Researcher: What surface does this nanobody cover on its target, the anti-sigma F factor antagonist from Clostridiaceae?

The target sequence is: MYLKFSKKDNTIIVMMSGELDHHSAENVRIKIDNKIDEFGSKNLIFDFSDVNFMDSSGIGIILGRYKKINEYGGKVAIVNLKPHIKRVFELGGLFKIIKEYESVEEAISNF

The starting nanobody is: QVQLQESGGGLVQAGGSLRLSCAASERISSNSLLGWYRQAPGKEREFVATITHGGITIYADSVKGRFTISRDNAKNTVYLQMNSLKPEDTAVYYCAAWLFERRELYEYWGQGTQVTVSS

The two are predicted to dock like this:
């Protein structure tokens, strides 16, 4: 799993590449938390455009970052989900708390 | 091939409690998502709660604070503790499991158990 971070306005965008699973989850968690603390940004966008697989450990990573950002009064969004990853989000109830958008630009516009 | 069997449904007065159980026919991998859905007559099946293998939970707003999902990995069982029940909670409750194996998602549902909450 490879992470690329960028910042736009008060938002961290994390572009993820590879598999978000029990093998990658701990390192992904640590790297994202460090960037949240380093940048002090209020909002977070997960960019899934290059994520080909996610399991329940990946769900835990997304929810943990949502709770962390929400404690600071920030917002979290998901963009560029592939259909089979989107199905996992639907079944798990994640869309009840985290909104999906078609692009980073759209997500920022709706914060 | 996983089979799910719900139990613990029944008739209860408003304000009462029920505990639903769902037993899996074989060991559920540590890489699983377990949950509860419900369907009232004439309505779509709706999300109630899910729990990850690591114990992270998500609840529907309508049940948050009243329902608690838990799992016992040694018994291959997921539970739903339902407190402060309301007539609006009347539904068939379905157990669900999503298993992630070899980059595939396998989805399993139980047959459902009726919960009826009288006023």
């Amino acid at each position: 799993m490879y992470l690329k971070f960028s910042k736009k306005d008060n938002t961290i965008i994390v572009m993820m590449s590879g598999e978000l699973d029990h093998h990658s989850a701990e390192n992904v968690r640590i790297k994202i938390d460090n960037k949240i603390d380093e940048f002090g940004s209020k909002n977070l966008i997960f960019d899934f455009s290059d994520v080909n697989f996610m399991d329940s450990s990946g769900i835990g990573i997304i929810l943990g970052r949502y709770k962390k950002i929400n404690e600071y009064g920030g917002k979290v969004a998901i963009v560029n989900l592939k259909p089979h990853i989107k199905r996992v989000f639907e079944l798990g109830g994640l869309f009840k708390i985290i909104k999906e958008y078609e692009s980073v630009e759209e997500a920022i516009s709706n914060f | 091939q996983v089979q799910l069997q719900e139990s613990g449904g029944g008739l209860v007065q408003a304000g009462g409690s029920l505990r639903l159980s769902c037993a899996a026919s074989e060991r559920i991998s540590s890489n699983s998502l377990l949950g509860w859905y419900r369907q009232a007559p004439g309505k779509e099946r709706e999300f109630v709660a899910t729990i990850t293998h690591g114990g992270i939970t998500i609840y529907a707003d309508s049940v948050k604070g009243r329902f608690t999902i838990s799992r016992d990995n040694a018994k291959n069982t997921v539970y739903l503790q339902m407190n402060s029940l309301k007539p609006e909670d009347t539904a068939v409750y379905y157990c669900a499991a999503w298993l992630f194996e070899r980059r595939e998602l396998y989805e399993y549902w139980g047959q459902g158990t009726q919960v009826t909450v009288s006023s």

Modeller: It covers a largely nonpolar patch of helices and loops, including target Phe53, Ile59, Leu63 and Leu91 through Leu94, with charged Glu19 and Arg87 also in reach. Numbering runs sequentially along each chain, without an antibody scheme. All structures and binding effects here are computed, not measured.

Researcher: The first step is Arg103His, in the binder's CDR3. How does it fare?

Modeller: It is predicted to be neutral, so Arg103 stays. Arginine packs against target Glu19 and Phe53 and forms a salt bridge with Glu19. Histidine keeps that packing and offers a hydrogen bond instead, apparently an adequate substitute.

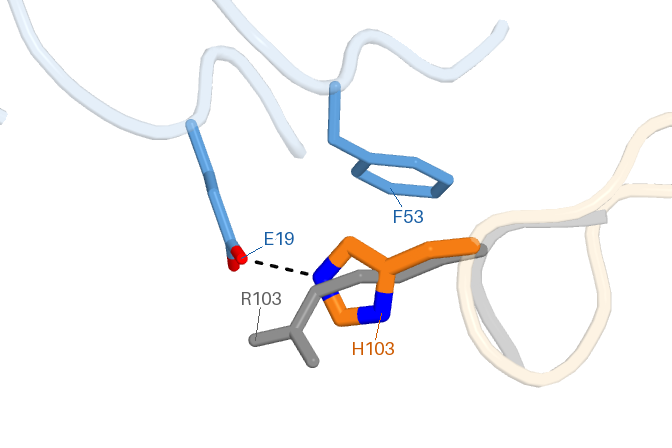
Arg103His is shown with the old side chain gray, the new one orange, and target Glu19 and Phe53 blue. Each close-up shows one of several predicted models, with close polar atoms joined by dashes; the text counts only contacts that most of the models share.

Researcher: What about Phe100Met, in the same loop?

Modeller: It ranks about the same, and Phe100 stays. The ring lies against target Phe53, Met54, Asp55, Ser56 and Val88. Methionine retains only Phe53 and Asp55, and binder Leu33 loses target Ile59. A flexible nonpolar chain seems to serve despite those losses.

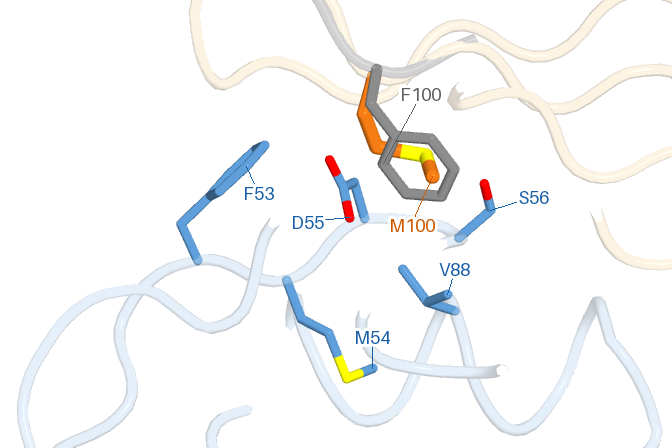
Phe100Met is shown with target Phe53, Met54, Asp55, Ser56 and Val88.

Researcher: And Ile56Ser, in CDR2?

Modeller: That is computed to be favorable, and the variant becomes the current lead. Isoleucine rests on target Gly60 and Leu63, which serine only grazes. Reduced contact does not itself explain the gain, though the bulkier residue may fit awkwardly here.

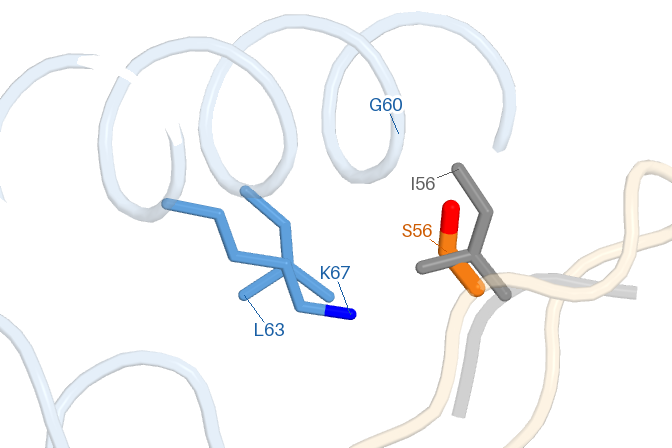
Ile56Ser is shown with target Gly60, Leu63 and Lys67.

Researcher: How does Leu33Thr, in CDR1, compare with the current lead?

Modeller: The two rank about level, so Leu33 remains. Threonine gives up the packing against target Ile59 and just brushes target Ser56, which loses its contacts with binder Ser32 and Thr52. Binder Glu107 gains packing against target Leu91, perhaps compensating.

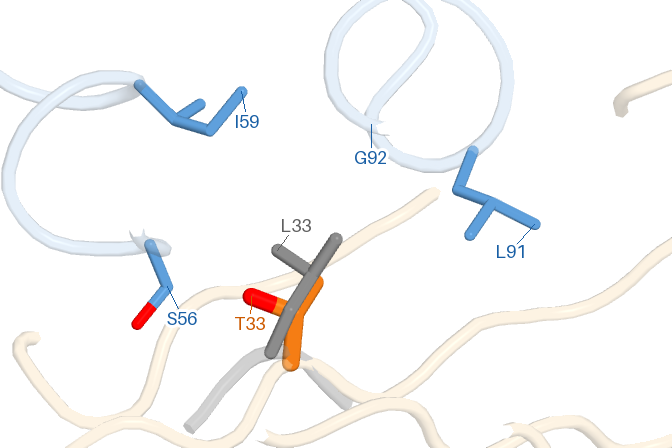
Leu33Thr is shown with target Ser56, Ile59, Leu91 and Gly92.

Researcher: What does Ile58Leu do in CDR2?

Modeller: It ranks worse and is dropped. Isoleucine sits against target Leu63, Gly93 and Leu94. Leucine keeps these and also reaches Ile97, so the contacts alone do not explain the result. This nonpolar patch may prefer the shape of isoleucine, which branches nearer the backbone.

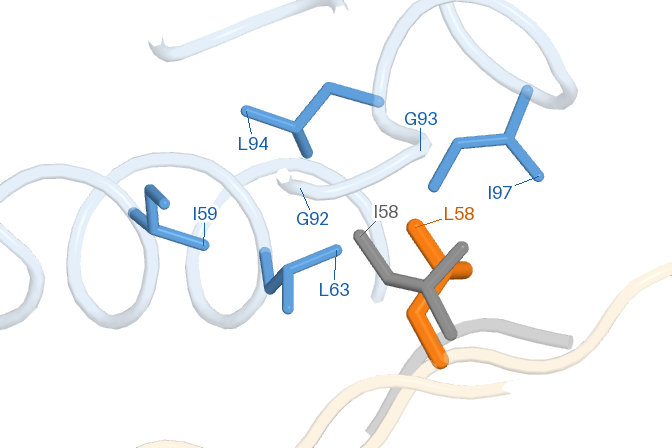
Ile58Leu is shown with target Ile59, Leu63, Gly92, Gly93, Leu94 and Ile97.

Researcher: And Thr50Gln, also in CDR2?

Modeller: It is predicted to be strongly deleterious, so Thr50 stays. Threonine nestles against target Gly92 and hydrogen-bonds to its backbone. The glutamine variant cannot be placed reliably, leaving its contacts unknown. Glycine allows a close approach, so there may be little room for a longer side chain.

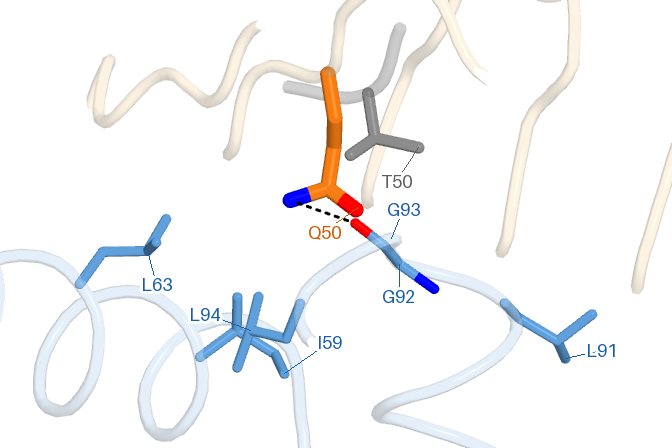
Thr50Gln is shown with target Ile59, Leu63 and Leu91 through Leu94.

Researcher: What happens with Thr52Asp, further along that loop?

Modeller: The change is computed to be unfavorable and is not kept. Threonine packs against target Ser56 and Ile59, whereas aspartate hardly reaches that serine. Binder Asn31 also trades its backbone hydrogen bond with target Ser56 for other hydrogen bonds to target Asp55 and Ser56. A negative charge probably sits poorly beside nonpolar Ile59.

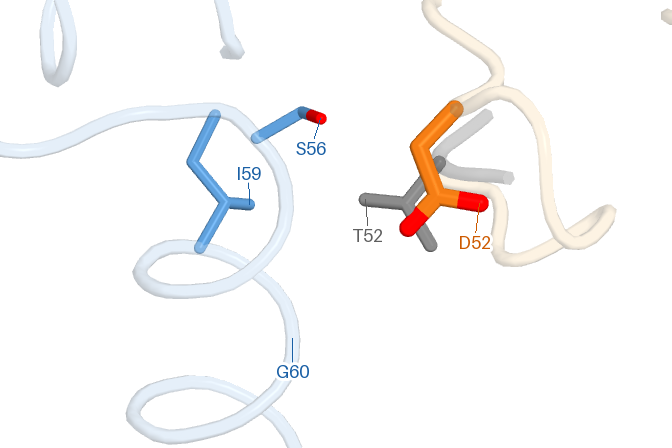
Thr52Asp is shown with target Ser56, Ile59 and Gly60.

Researcher: And Thr52Leu?

Modeller: That is predicted to be neutral, leaving Thr52 in place. Leucine loses target Ser56 but holds on to Ile59. Binder Asn31 rearranges just as it does with aspartate, which suggests that uncharged packing against Ile59 is what separates the two outcomes.

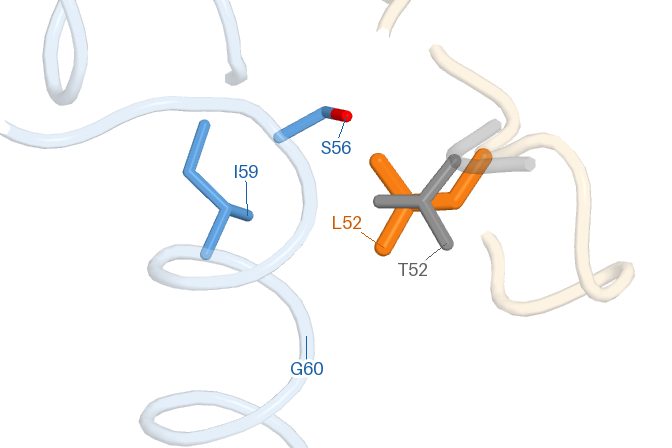
Thr52Leu is shown with target Ser56, Ile59 and Gly60.

Researcher: How does Trp98Phe fare, in CDR3?

Modeller: It is superior by the score and joins Ile56Ser in the current lead. Either ring packs against target Leu91, but with phenylalanine, binder Glu107 does too. The smaller ring may let the loop settle more closely around that leucine.

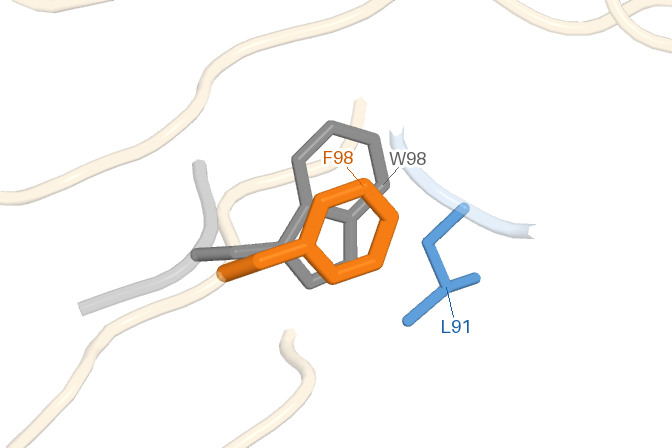
Trp98Phe is shown with target Leu91.

Researcher: What about Arg102Gly, in the same loop?

Modeller: The ranking is essentially unchanged, and Arg102 is retained. Neither residue makes lasting contact with the target, which may be why removing a whole charged side chain matters so little.

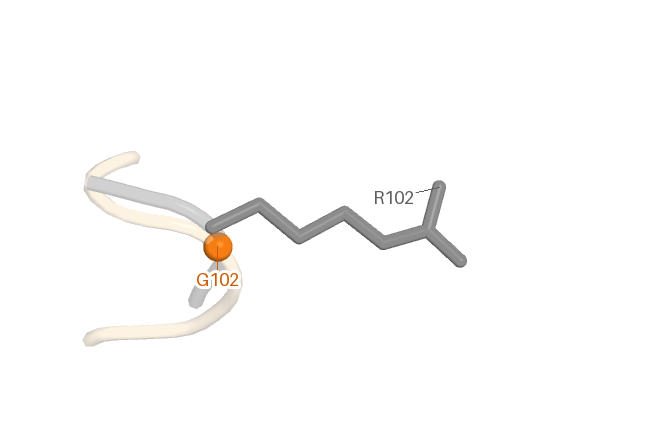
Arg102Gly is shown, with no target residue near enough to draw.

Researcher: And Phe100Tyr?

Modeller: It is inferior by the score, so phenylalanine stays. Tyrosine still lies against target Phe53 and Asp55 and adds a hydrogen bond to the Met54 backbone, but loses packing with Met54, Ser56 and Val88. Methionine loses that packing without penalty, albeit in an earlier lead, so the likelier cost is taking a polar hydroxyl out of water.

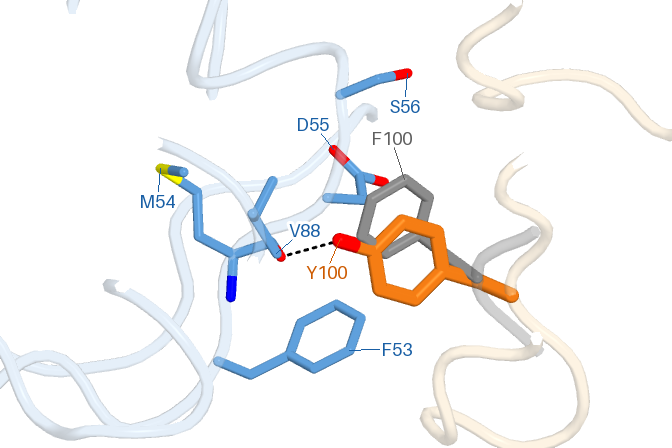
Phe100Tyr is shown with target Phe53, Met54, Asp55, Ser56 and Val88.

Researcher: Back in CDR2, what does Ile58Thr do?

Modeller: It is predicted to be deleterious and is set aside. Isoleucine's packing gives way to glancing contact with target Leu63, Gly92, Gly93, Leu94 and Ile97. Threonine branches like isoleucine but is smaller and polar. Taken with the leucine step, this suggests that both shape and nonpolar bulk matter.

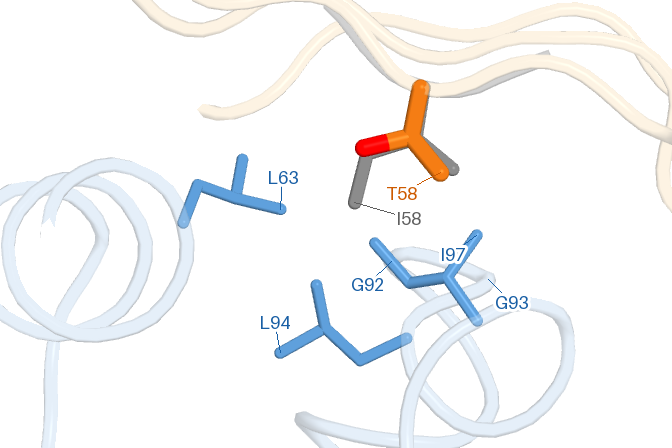
Ile58Thr is shown with target Leu63, Gly92, Gly93, Leu94 and Ile97.

Researcher: How about Thr50His?

Modeller: It ranks far worse, and Thr50 again stays. Histidine keeps both the packing against target Gly92 and the hydrogen bond to its backbone. Elsewhere, binder Leu33 gains target Ser56 and binder Phe100 loses target Met54. These shifts hardly explain so large a drop. As with glutamine, I suspect the side chain is too big.

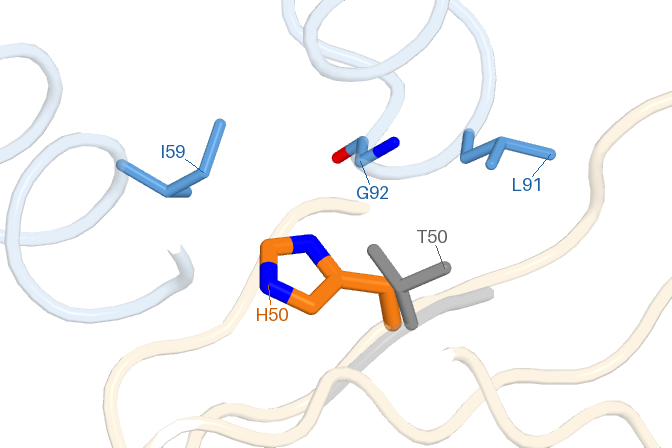
Thr50His is shown with target Ile59, Leu91 and Gly92.

Researcher: What is the outcome for Glu107His, in CDR3?

Modeller: It is computed to be unfavorable, so glutamate remains. Histidine preserves the packing against target Leu91 but loses the salt bridge to target Arg87. That points to the negative charge as the useful feature here.

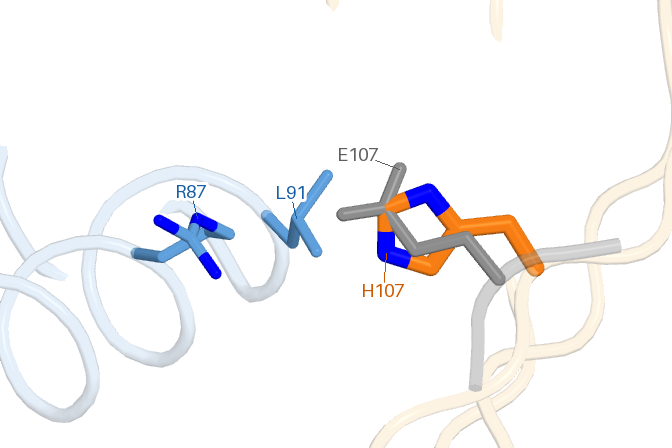
Glu107His is shown with target Arg87 and Leu91.

Researcher: And Phe100Arg?

Modeller: This change is predicted to be strongly deleterious and is discarded. Like tyrosine, arginine keeps only target Phe53 and Asp55 as packing partners and hydrogen-bonds to the Met54 backbone. The penalty grows with polarity from methionine through tyrosine to arginine, so partly burying a charge probably costs far more than that bond repays.

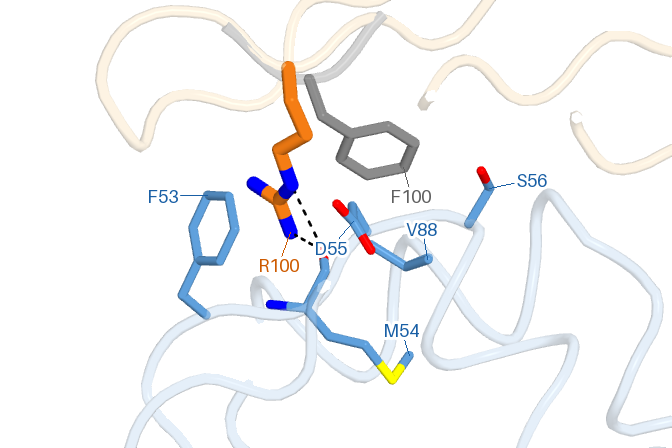
Phe100Arg is shown with target Phe53, Met54, Asp55, Ser56 and Val88.

Researcher: What about Ile28Leu, in CDR1?

Modeller: It is predicted to be beneficial and is carried into the current lead. Neither residue touches the target consistently, so the contacts offer no explanation. An effect on the shape of CDR1 is possible.

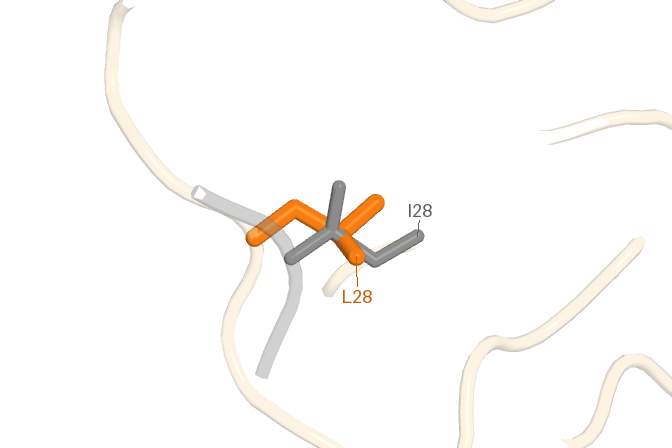
Ile28Leu is shown, with no target residue near enough to draw.

Researcher: How does Arg103Ile fare, in CDR3?

Modeller: It is far inferior by the score, so Arg103 stays. Isoleucine makes no stable target contact, giving up the salt bridge to Glu19 and the packing against Glu19 and Phe53. A new hydrogen bond between the backbones of binder Asn31 and target Ser56 evidently does not compensate. Since histidine is tolerated, the position seems to need a polar partner for Glu19 that can also lie against Phe53.

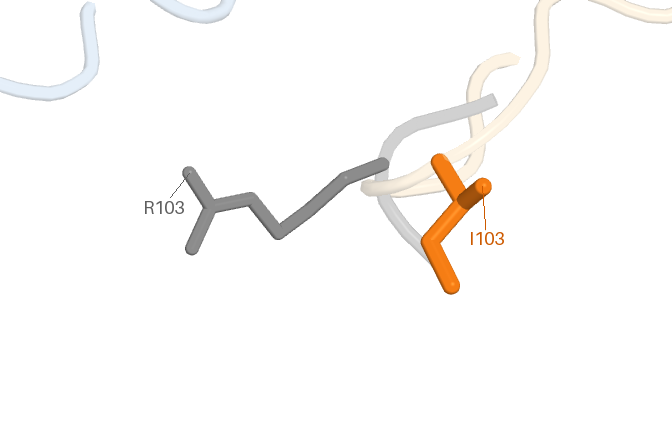
Arg103Ile is shown with the old binder overlaid on the new pose and no target residue near enough to draw.

Researcher: Which design is best overall?

Modeller: The one carrying Ile56Ser, Trp98Phe and Ile28Leu. It ranks far better than the start, and its interface is predicted with confidence.

Its sequence is: QVQLQESGGGLVQAGGSLRLSCAASERLSSNSLLGWYRQAPGKEREFVATITHGGSTIYADSVKGRFTISRDNAKNTVYLQMNSLKPEDTAVYYCAAFLFERRELYEYWGQGTQVTVSS

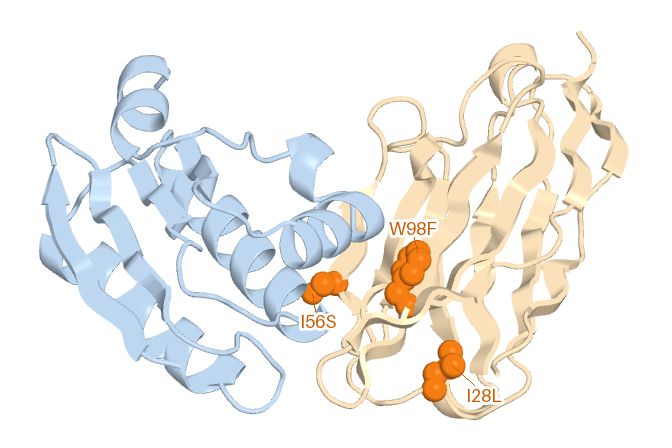
The final complex is shown with the target pale blue, the binder pale orange, and side chains that differ from the start as orange spheres.

Researcher: So what does this target want from a binder?

Modeller: The predictions favor closely fitted nonpolar packing supported by specific polar pairs. In CDR2, that means a small hydrogen-bonding Thr50 against target Gly92, Ile58 against target Leu63 and Leu94, and an uncharged residue at 52 that reaches target Ile59. In CDR3, they favor phenylalanine over tryptophan at 98, beside target Leu91, and a nonpolar residue at 100, beside target Phe53. Position 103 suits arginine or histidine facing target Glu19, and 107 suits glutamate facing target Arg87. Serine at binder 56 and leucine at 28 are preferred for less clear reasons. Framework Tyr37 and Phe47 also contact the target, but no step tests them.

The predictions argue against bulk at 50, negative charge at 52, leucine or threonine at 58, polar or charged groups at 100, and leaving target Glu19 or Arg87 without a partner.